Student: How does an antibody grip a site where an oily loop, carrying proline and phenylalanine, lies among charged and polar side chains?

Tutor: It has to cover the oily part while leaving polar groups with partners or water. Our target is a GST N-terminal domain-containing protein from the Parcubacteria group. All structures and binding effects here come from assessing modelled interfaces, not from measurement.

Student: The target sequence is: MLTLYLQPFCHYCERVLRFISEHELSVHTKDISREASVATELIALGGKRQVPYLIDETAGVSMYESADIIEYLKTHYVH

The starting antibody Fv, numbered sequentially along each chain, is: VH: EVQLVESGGGLVQPGGSLRLSCAASGYTFSKYYMHWVRQAPGKGLEWVGYNFLLFGLENYNEKFKGRFTISSDKSKNTAYLQMNSLRAEDTAVYYCSRSTFVPGLDYWGQGTLVTVSS VL: DIQMTQSPSSLSASVGDRVTITCRASQAIDDYLAWYQQKPGKAPKLLIYSASNLQTGVPSRFSGSGSGTDFTLTISSLQPEDFATYYCQELYSTPFTFGQGTKVEIK

Folding the sequences together gives this model.
């Protein structure tokens, strides 16, 4: 299960969301701007209040940085 | 071609309710943000809120919290703005507008007028 | 909430003039800013997205610049069809706030 922590209209989040939409990938989203508890959860998981942040729960992988997220999704989920 | 058409405006008394519709065509409805923006007569633009069906995102201007609700029916390619407990200051032209993942509302409907008056 | 302050509130100009409209955000918003044109009785029309990118179909005499807190819309040579009200909008954090507008009138 893929989860992406994001904020709408964040440039880097936008790049990831565009890639996900274009390749029709299944990704759950969590919006850190909507509730403070989501931002707290992100900090606990990744160590900083920064978006985008991806978790691949099945693979046990997580990462910051939109370029790394896009490359990871491309390599493992796009055929 | 992308088209957005608002409907459902009209005259309503204070305390009343009204549901506006925004019929969308020419694009994949669930893959874009849908915003609501209003403009009181002779005044500027005021953002109301958005939803985004593909990713389950939504947000509201806190000014309207508890009174206005944005929803959509994907099967009809239609967004809705439910307005409750209407006040005179809610009198405005209400627009629906689309955005992609970049900062900008790229397509707008023609607007629908809501008049809240005794 | 982010406040967006446009200046001037109105201006009078002649066809062919260079027109500059500014927008200041109450906090840094990177380049999360759009510019719109609105004619009386019509919906707004997107001119500039992401502070500096020209929307498809918009004449090249329109340009946007700035980042952070200070933004500028420039019309390099004003045309008769450019007499309208112009709005900036931040799309950095909700609520997505518009400026108060700048009315451009014929001299």
């Amino acid at each position: 299960m893929l989860t992406l922590y994001l904020q709408p209209f964040c440039h880097y989040c936008e790049r990831v969301l565009r890639f996900i939409s274009e390749h029709e990938l299944s990704v759950h989203t969590k919006d850190i701007s909507r509730e403070a508890s989501v931002a707290t959860e992100l900090i606990a998981l990744g160590g900083k209040r920064q978006v985008p942040y991806l978790i691949d729960e099945t693979a046990g992988v997580s990462m910051y940085e939109s370029a790394d997220i896009i490359e990871y999704l491309k390599t493992h989920y796009v055929h | 071609e992308v088209q957005l058409v608002e409907s459902g405006g009209g005259l309503v008394q204070p305390g009343g309710s009204l549901r506006l519709s925004c019929a969308a065509s020419g694009y994949t409805f669930s893959k874009y943000y849908m915003h609501w923006v209003r403009q009181a007569p002779g005044k500027g633009l005021e953002w109301v809120g958005y939803n985004f069906l593909l990713f389950g995102l939504e947000n509201y201007n806190e000014k309207f919290k508890g009174r206005f609700t944005i929803s959509s029916d994907k099967s009809k390619n239609t967004a809705y703005l439910q307005m409750n407990s209407l006040r005179a200051e809610d009198t405005a032209v209400y627009y629906c507008s689309r955005s992609t993942f970049v900062p900008g509302l790229d397509y707008w409907g023609q607007g629908t007028l809501v008049t809240v008056s005794s | 909430d982010i406040q967006m302050t446009q200046s001037p509130s109105s201006l009078s100009a002649s066809v062919g003039d260079r027109v500059t409209i500014t927008c200041r955000a109450s906090q840094a918003i990177d380049d999360y800013l759009a510019w719109y044109q609105q004619k009386p009785g019509k919906a707004p029309k997107l001119l500039i997205y992401s502070a500096s990118n020209l929307q498809t179909g918009v004449p090249s005499r329109f340009s946007g610049s700035g980042s952070g807190t200070d933004f500028t819309l420039t019309i390099s040579s004003l045309q008769p069809e450019d007499f309208a009200t112009y709005y900036c909008q931040e799309l950095y954090s909700t609520p997505f706030t518009f400026g108060q507008g700048t009315k451009v009138e014929i001299k």

The first candidate changes heavy-chain leucine 54 to threonine, heavy-chain phenylalanine 101 to histidine and light-chain leucine 91 to methionine. Leu54 grazes target Ser21, Phe101 rests on target Glu14, Leu17, Arg18 and Ser21, and Leu91 meets target Phe9. How is recognition affected?

Tutor: Predicted recognition suffers greatly, and no reliable pose emerges. Histidine may be too polar for that helical surface, but the three mutations cannot be separated.

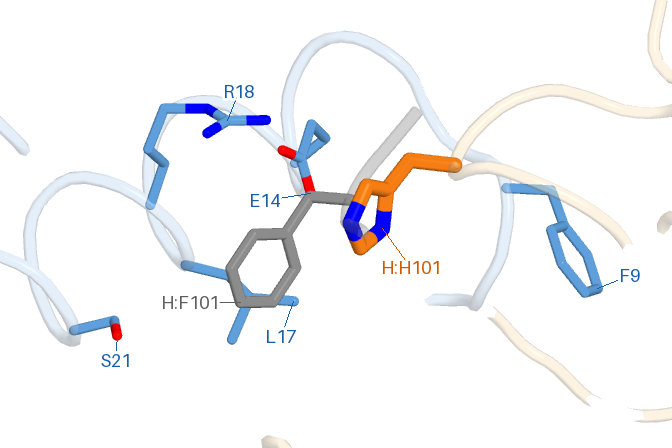
Heavy-chain phenylalanine 101 to histidine near target Phe9, Glu14, Leu17 and Arg18, with the old side chain gray, the new orange and target residues blue. In every panel, a dashed line is a polar contact in that particular model; the text follows the consensus of the predictions, so the two can differ.

Student: Do heavy-chain serine 99 to valine, heavy-chain phenylalanine 101 to leucine and light-chain phenylalanine 96 to leucine damage the interface? Ser99 and Phe96 touch target Phe9, and Phe101 covers the helix.

Tutor: Yes, binding likely suffers badly. The model finds no convincing placement, perhaps because two broad rings disappear together.

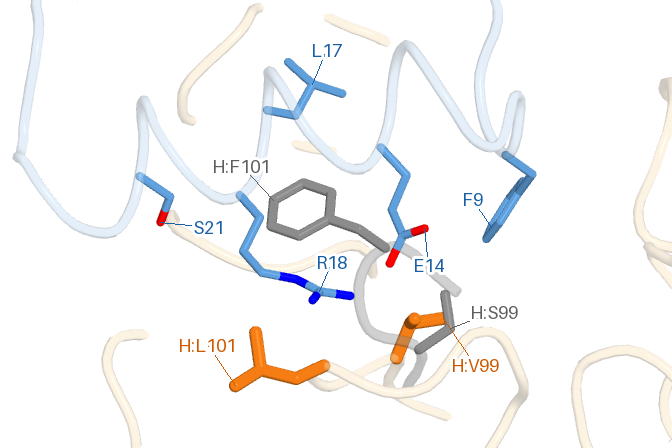
Heavy-chain phenylalanine 101 to leucine and serine 99 to valine, overlaid on the baseline pose near target Phe9 and Leu17.

Student: Heavy-chain Tyr33 touches target Pro8 and Phe9, and Tyr50 touches Pro8. Are heavy-chain tyrosine 33 to leucine, tyrosine 50 to valine and, on the helix, phenylalanine 101 to aspartate likely to make it stickier?

Tutor: No, likely far less sticky, with the pose uncertain. Aromatic surface is lost, and aspartate might repel target Glu14.

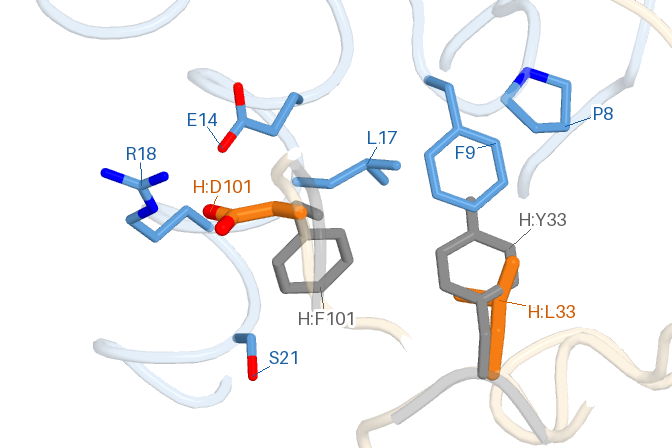
Heavy-chain phenylalanine 101 to aspartate and tyrosine 33 to leucine, overlaid on the baseline pose near target Pro8, Phe9 and Glu14.

Student: Heavy-chain Asn59 only brushes target Asp31, Ser33 and Arg34. Does the asparagine 59 to valine variant hold on more tightly?

Tutor: Seemingly not; its predicted grip loosens, and no dependable pose appears. Valine's side chain cannot hydrogen-bond, which may matter among such polar neighbours.

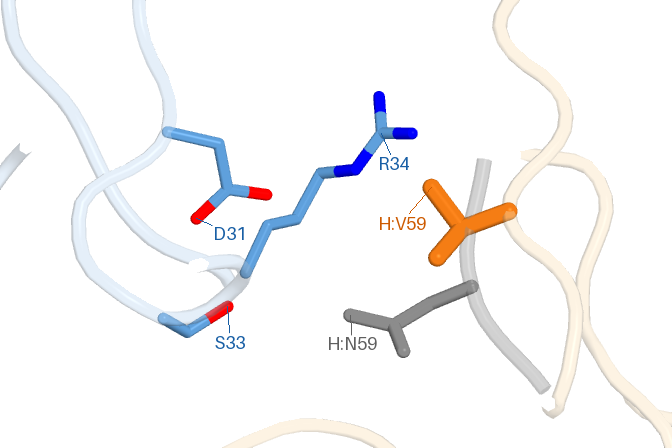
Heavy-chain asparagine 59 to valine beside target Asp31, Ser33 and Arg34.

Student: After heavy-chain serine 99 to alanine, against target Phe9, does binding go down?

Tutor: Yes, predicted binding goes down. Alanine still touches Phe9, but the pose shifts. Heavy-chain Tyr50 gains a hydrogen bond to target Asp31, while heavy-chain Lys31 loses its salt bridge to target Glu24 and heavy-chain Tyr33 leaves Phe9. The losses may outweigh the gains.

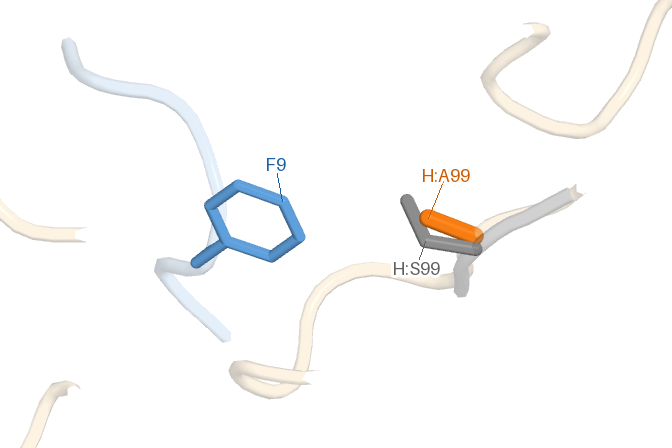
Heavy-chain serine 99 to alanine beside target Phe9, with the old binder overlaid on the new pose.

Student: Light-chain Tyr32 lies against target Phe9, Cys10 and His11, hydrogen-bonding to the backbone of Phe9 and His11. What does tyrosine 32 to phenylalanine do to recognition?

Tutor: Recognition is predicted to suffer. The ring keeps Phe9 and Cys10, but the hydrogen bonds vanish, suggesting that the hydroxyl helps anchor this loop.

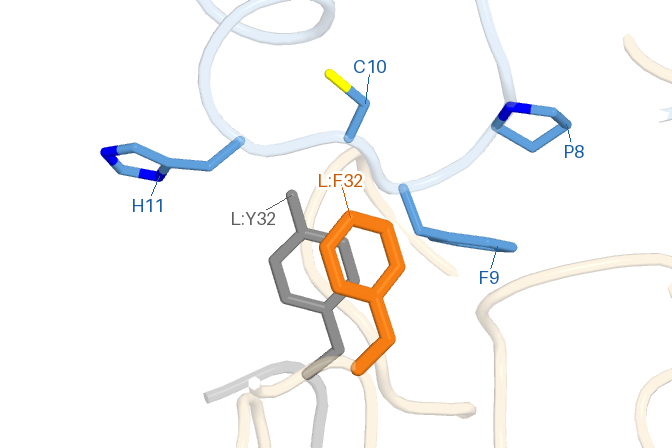
Light-chain tyrosine 32 to phenylalanine beside target Phe9, Cys10 and His11.

Student: Do heavy-chain histidine 35 to isoleucine, tyrosine 50 to serine and threonine 100 to proline damage the interface? His35 contacts target Phe9, Tyr50 contacts target Pro8, and Thr100 skims Phe9.

Tutor: No, they likely benefit binding greatly, and this becomes the baseline. None of the new residues touches the target consistently. The pose shifts, bringing heavy-chain Phe101 onto target Pro8 and heavy-chain Phe55 onto target Glu14 and Arg18. Extra room and a loop stiffened by proline may allow a better fit.

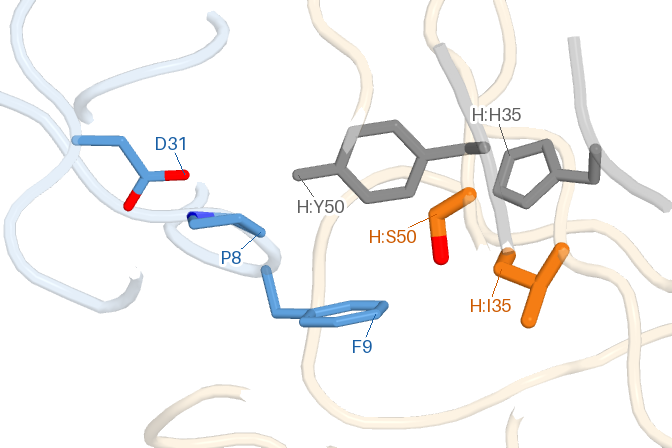
Heavy-chain tyrosine 50 to serine and histidine 35 to isoleucine near target Pro8, Phe9 and Asp31.

Student: Heavy-chain Ser50 has no lasting contact. Would reverting serine 50 to tyrosine make the binder stickier?

Tutor: No, likely less sticky. Tyrosine reaches target Pro8 and hydrogen-bonds to target Asp31, but heavy-chain Phe101 loses Pro8 and target Phe9. In these surroundings, the added ring seems to displace more useful contacts.

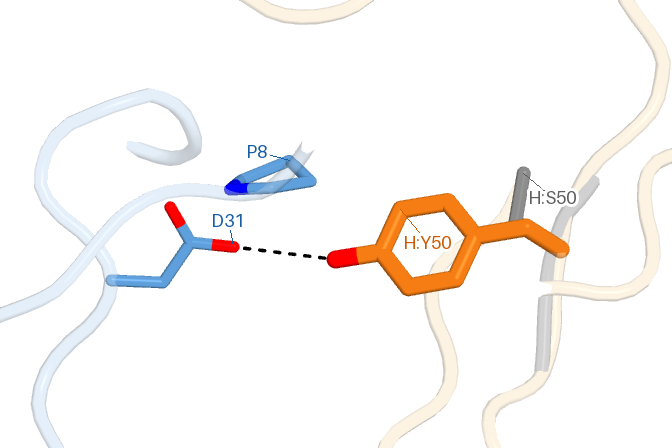
Heavy-chain serine 50 to tyrosine beside target Pro8 and Asp31.

Student: Take heavy-chain phenylalanine 55 to leucine, heavy-chain leucine 105 to proline and light-chain tyrosine 32 to tryptophan. Phe55 covers target Glu14, Leu17 and Arg18, Leu105 meets target Phe9, and Tyr32 meets target Gln7 and Phe9. Does this variant hold tighter?

Tutor: Seemingly not; its modelled grip loosens sharply, leaving no trustworthy pose. Reduced helix coverage, a distorted loop or tryptophan's bulk could each contribute.

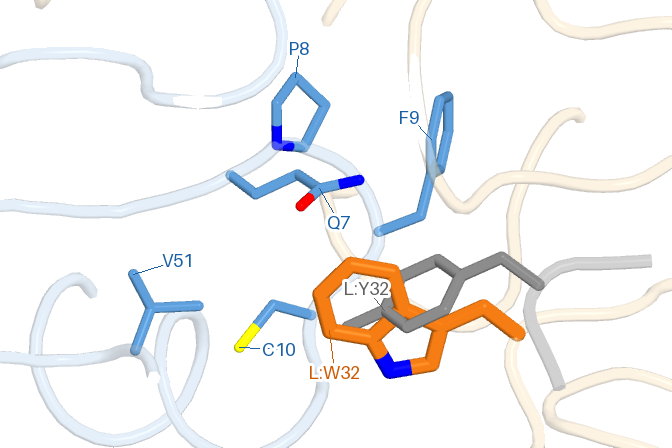
Light-chain tyrosine 32 to tryptophan near target Gln7, Pro8, Phe9 and Cys10.

Student: Does binding fall after heavy-chain phenylalanine 52 to tyrosine, phenylalanine 101 to leucine and glycine 104 to leucine? Only Phe101 has steady contacts: target Pro8, Phe9, Cys10 and Glu14, plus backbone hydrogen bonds with Cys10 and His11.

Tutor: Yes, predicted binding falls steeply, and the placement is unresolved. Leucine may fill the ring's space poorly, and replacing glycine may strain the loop.

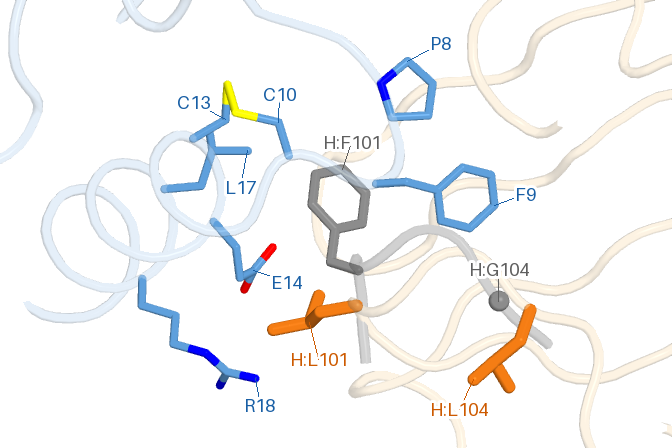
Heavy-chain phenylalanine 101 to leucine and glycine 104 to leucine near target Pro8, Phe9, Cys10 and Glu14.

Student: How does recognition respond to heavy-chain tyrosine 33 to glycine, heavy-chain serine 50 to tyrosine and light-chain phenylalanine 96 to leucine? Tyr33 and Phe96 both touch target Pro8 and Phe9, while Ser50 has no regular partner.

Tutor: Predicted recognition improves, making this the baseline. Gly33 makes no steady contact, Tyr50 covers Pro8 and Phe9, and Leu96 keeps Phe9, which heavy-chain Phe52 now reaches too. Tyr50 alone was unfavourable, so shrinking its neighbours plausibly makes room for it.

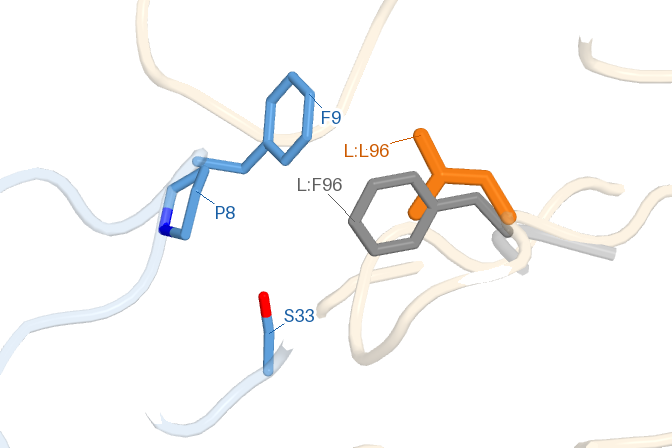
Light-chain phenylalanine 96 to leucine near target Pro8, Phe9 and Ser33.

Student: Do heavy-chain asparagine 59 to arginine, light-chain tyrosine 32 to arginine and light-chain threonine 94 to isoleucine damage the interface? Asn59 leans on target Arg34, Tyr32 on target Gln7, Phe9 and Cys10, and Thr94 hydrogen-bonds to target Ser33.

Tutor: Yes, binding likely suffers severely. Arg59 forms a salt bridge with target Asp31 but sits near the equally positive Arg34. Arg32 bonds to the loop's backbone while losing Cys10, and Ile94 keeps only the backbone-to-backbone bond with Ser33. Repulsion and the lost hydroxyl bond may outweigh the new pairings.

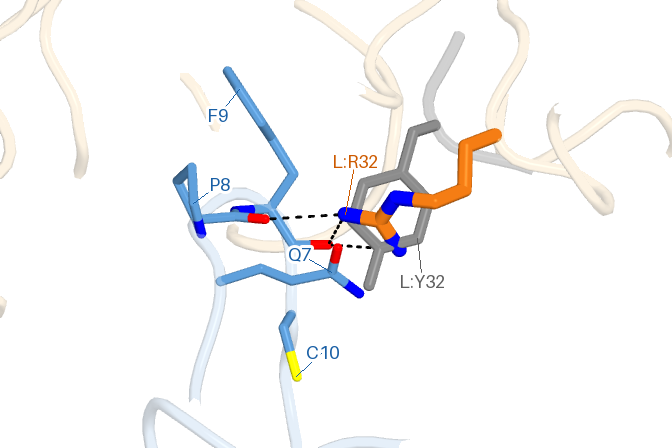
Light-chain tyrosine 32 to arginine beside target Gln7, Pro8, Phe9 and Cys10.

Student: Heavy-chain Ser99 now scarcely reaches target Phe9. Is serine 99 to alanine likely to make this baseline stickier?

Tutor: Yes, likely stickier, and it is carried forward. Alanine also just grazes Phe9, but heavy-chain Asn59 gains a hydrogen bond to target Asp31 and heavy-chain Phe101 reaches target Gln7. The same mutation was unfavourable earlier, so its effect appears indirect and dependent on its surroundings.

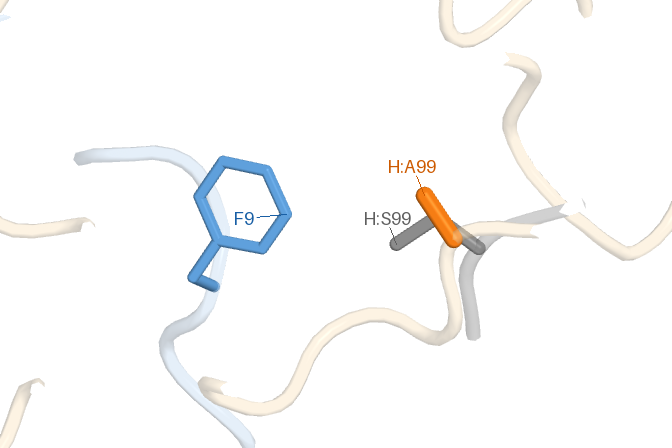
Heavy-chain serine 99 to alanine beside target Phe9.

Student: Does a variant with heavy-chain tyrosine 50 to lysine, heavy-chain phenylalanine 101 to tryptophan and light-chain serine 93 to tyrosine hold tighter? Tyr50 covers target Pro8 and Phe9, Phe101 spans that loop and target Glu14 and Leu17, and Ser93 touches target Ser33.

Tutor: Seemingly not; the predicted grip is far looser. Lys50 and Trp101 both miss Phe9, Tyr93 meets target Arg49 instead of Ser33, and heavy-chain Phe55 loses Glu14 and target Arg18. Poorer fit around both loop and helix is a plausible cause.

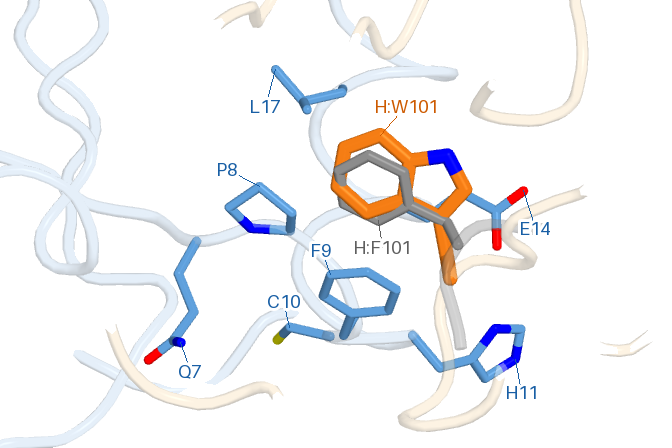
Heavy-chain phenylalanine 101 to tryptophan near target Gln7, Pro8, Phe9, Cys10, Glu14 and Leu17.

Student: Does binding drop after heavy-chain tyrosine 50 to isoleucine, heavy-chain valine 102 to tryptophan and light-chain leucine 91 to phenylalanine? Tyr50 touches target Pro8 and Phe9, Val102 touches target His11, and Leu91 touches Phe9.

Tutor: Yes, computed binding drops heavily. Ile50 and Phe91 keep Phe9, but Ile50 misses Pro8, and Trp102 gives up His11 for glancing contacts. Hydrophobicity apparently cannot substitute for shape.

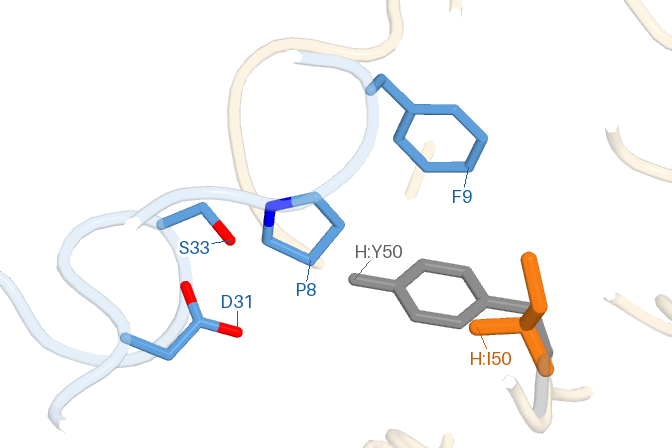
Heavy-chain tyrosine 50 to isoleucine near target Pro8, Phe9, Asp31 and Ser33.

Student: Heavy-chain Gly33 has no steady contact. What does reverting glycine 33 to tyrosine do to recognition?

Tutor: Predicted recognition suffers greatly. Tyrosine regains target Pro8 and Phe9, but heavy-chain Phe52 loses Phe9, and heavy-chain Lys31 loses its backbone hydrogen bond to target Arg18. This supports the idea that tyrosines at heavy-chain 33 and 50 compete for room.

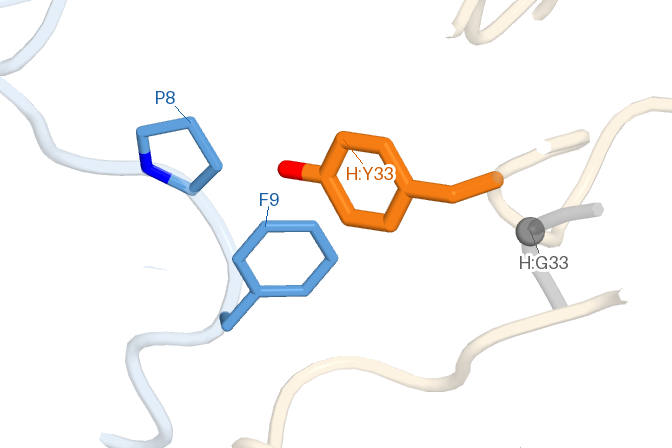
Heavy-chain glycine 33 to tyrosine beside target Pro8 and Phe9.

Student: Which design comes out best overall?

Tutor: The one carrying heavy-chain Gly33, Ile35, Ala99 and Pro100 with light-chain Leu96, and with heavy-chain Tyr50 restored. It is predicted to bind far better than the start, with a confidently modelled interface.

Its sequence is: VH: EVQLVESGGGLVQPGGSLRLSCAASGYTFSKYGMIWVRQAPGKGLEWVGYNFLLFGLENYNEKFKGRFTISSDKSKNTAYLQMNSLRAEDTAVYYCSRAPFVPGLDYWGQGTLVTVSS VL: DIQMTQSPSSLSASVGDRVTITCRASQAIDDYLAWYQQKPGKAPKLLIYSASNLQTGVPSRFSGSGSGTDFTLTISSLQPEDFATYYCQELYSTPLTFGQGTKVEIK

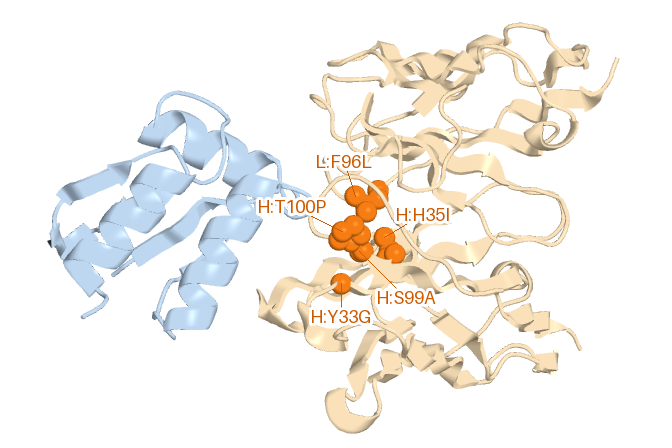
The whole final complex, with the target pale blue, the binder pale orange and side chains differing from the start as orange spheres.

Student: So what does this target want from a binder?

Tutor: The predictions favour a snug, uncrowded pocket around target Pro8 and Phe9. Its lining includes aromatic heavy-chain Tyr50, Phe52 and Phe101 and light-chain Tyr32, alongside light-chain Leu91 and Leu96, with small residues at heavy-chain 33 and 99. Heavy-chain Phe101 also bonds through its backbone to target Cys10 and His11, while heavy-chain Phe55 covers the helix at target Glu14, Leu17 and Arg18. Every candidate replacing either ring fared much worse, though always with other mutations present.

At the polar edge, the predictions favour neutral hydrogen-bonding groups: heavy-chain Asn59 for target Asp31 and Arg34, and light-chain Thr94 for target Ser33. They argue against tyrosines at both heavy-chain 33 and 50, against removing the hydroxyl of light-chain Tyr32 and, less certainly, against oversized rings in the pocket or positive charge beside target Arg34.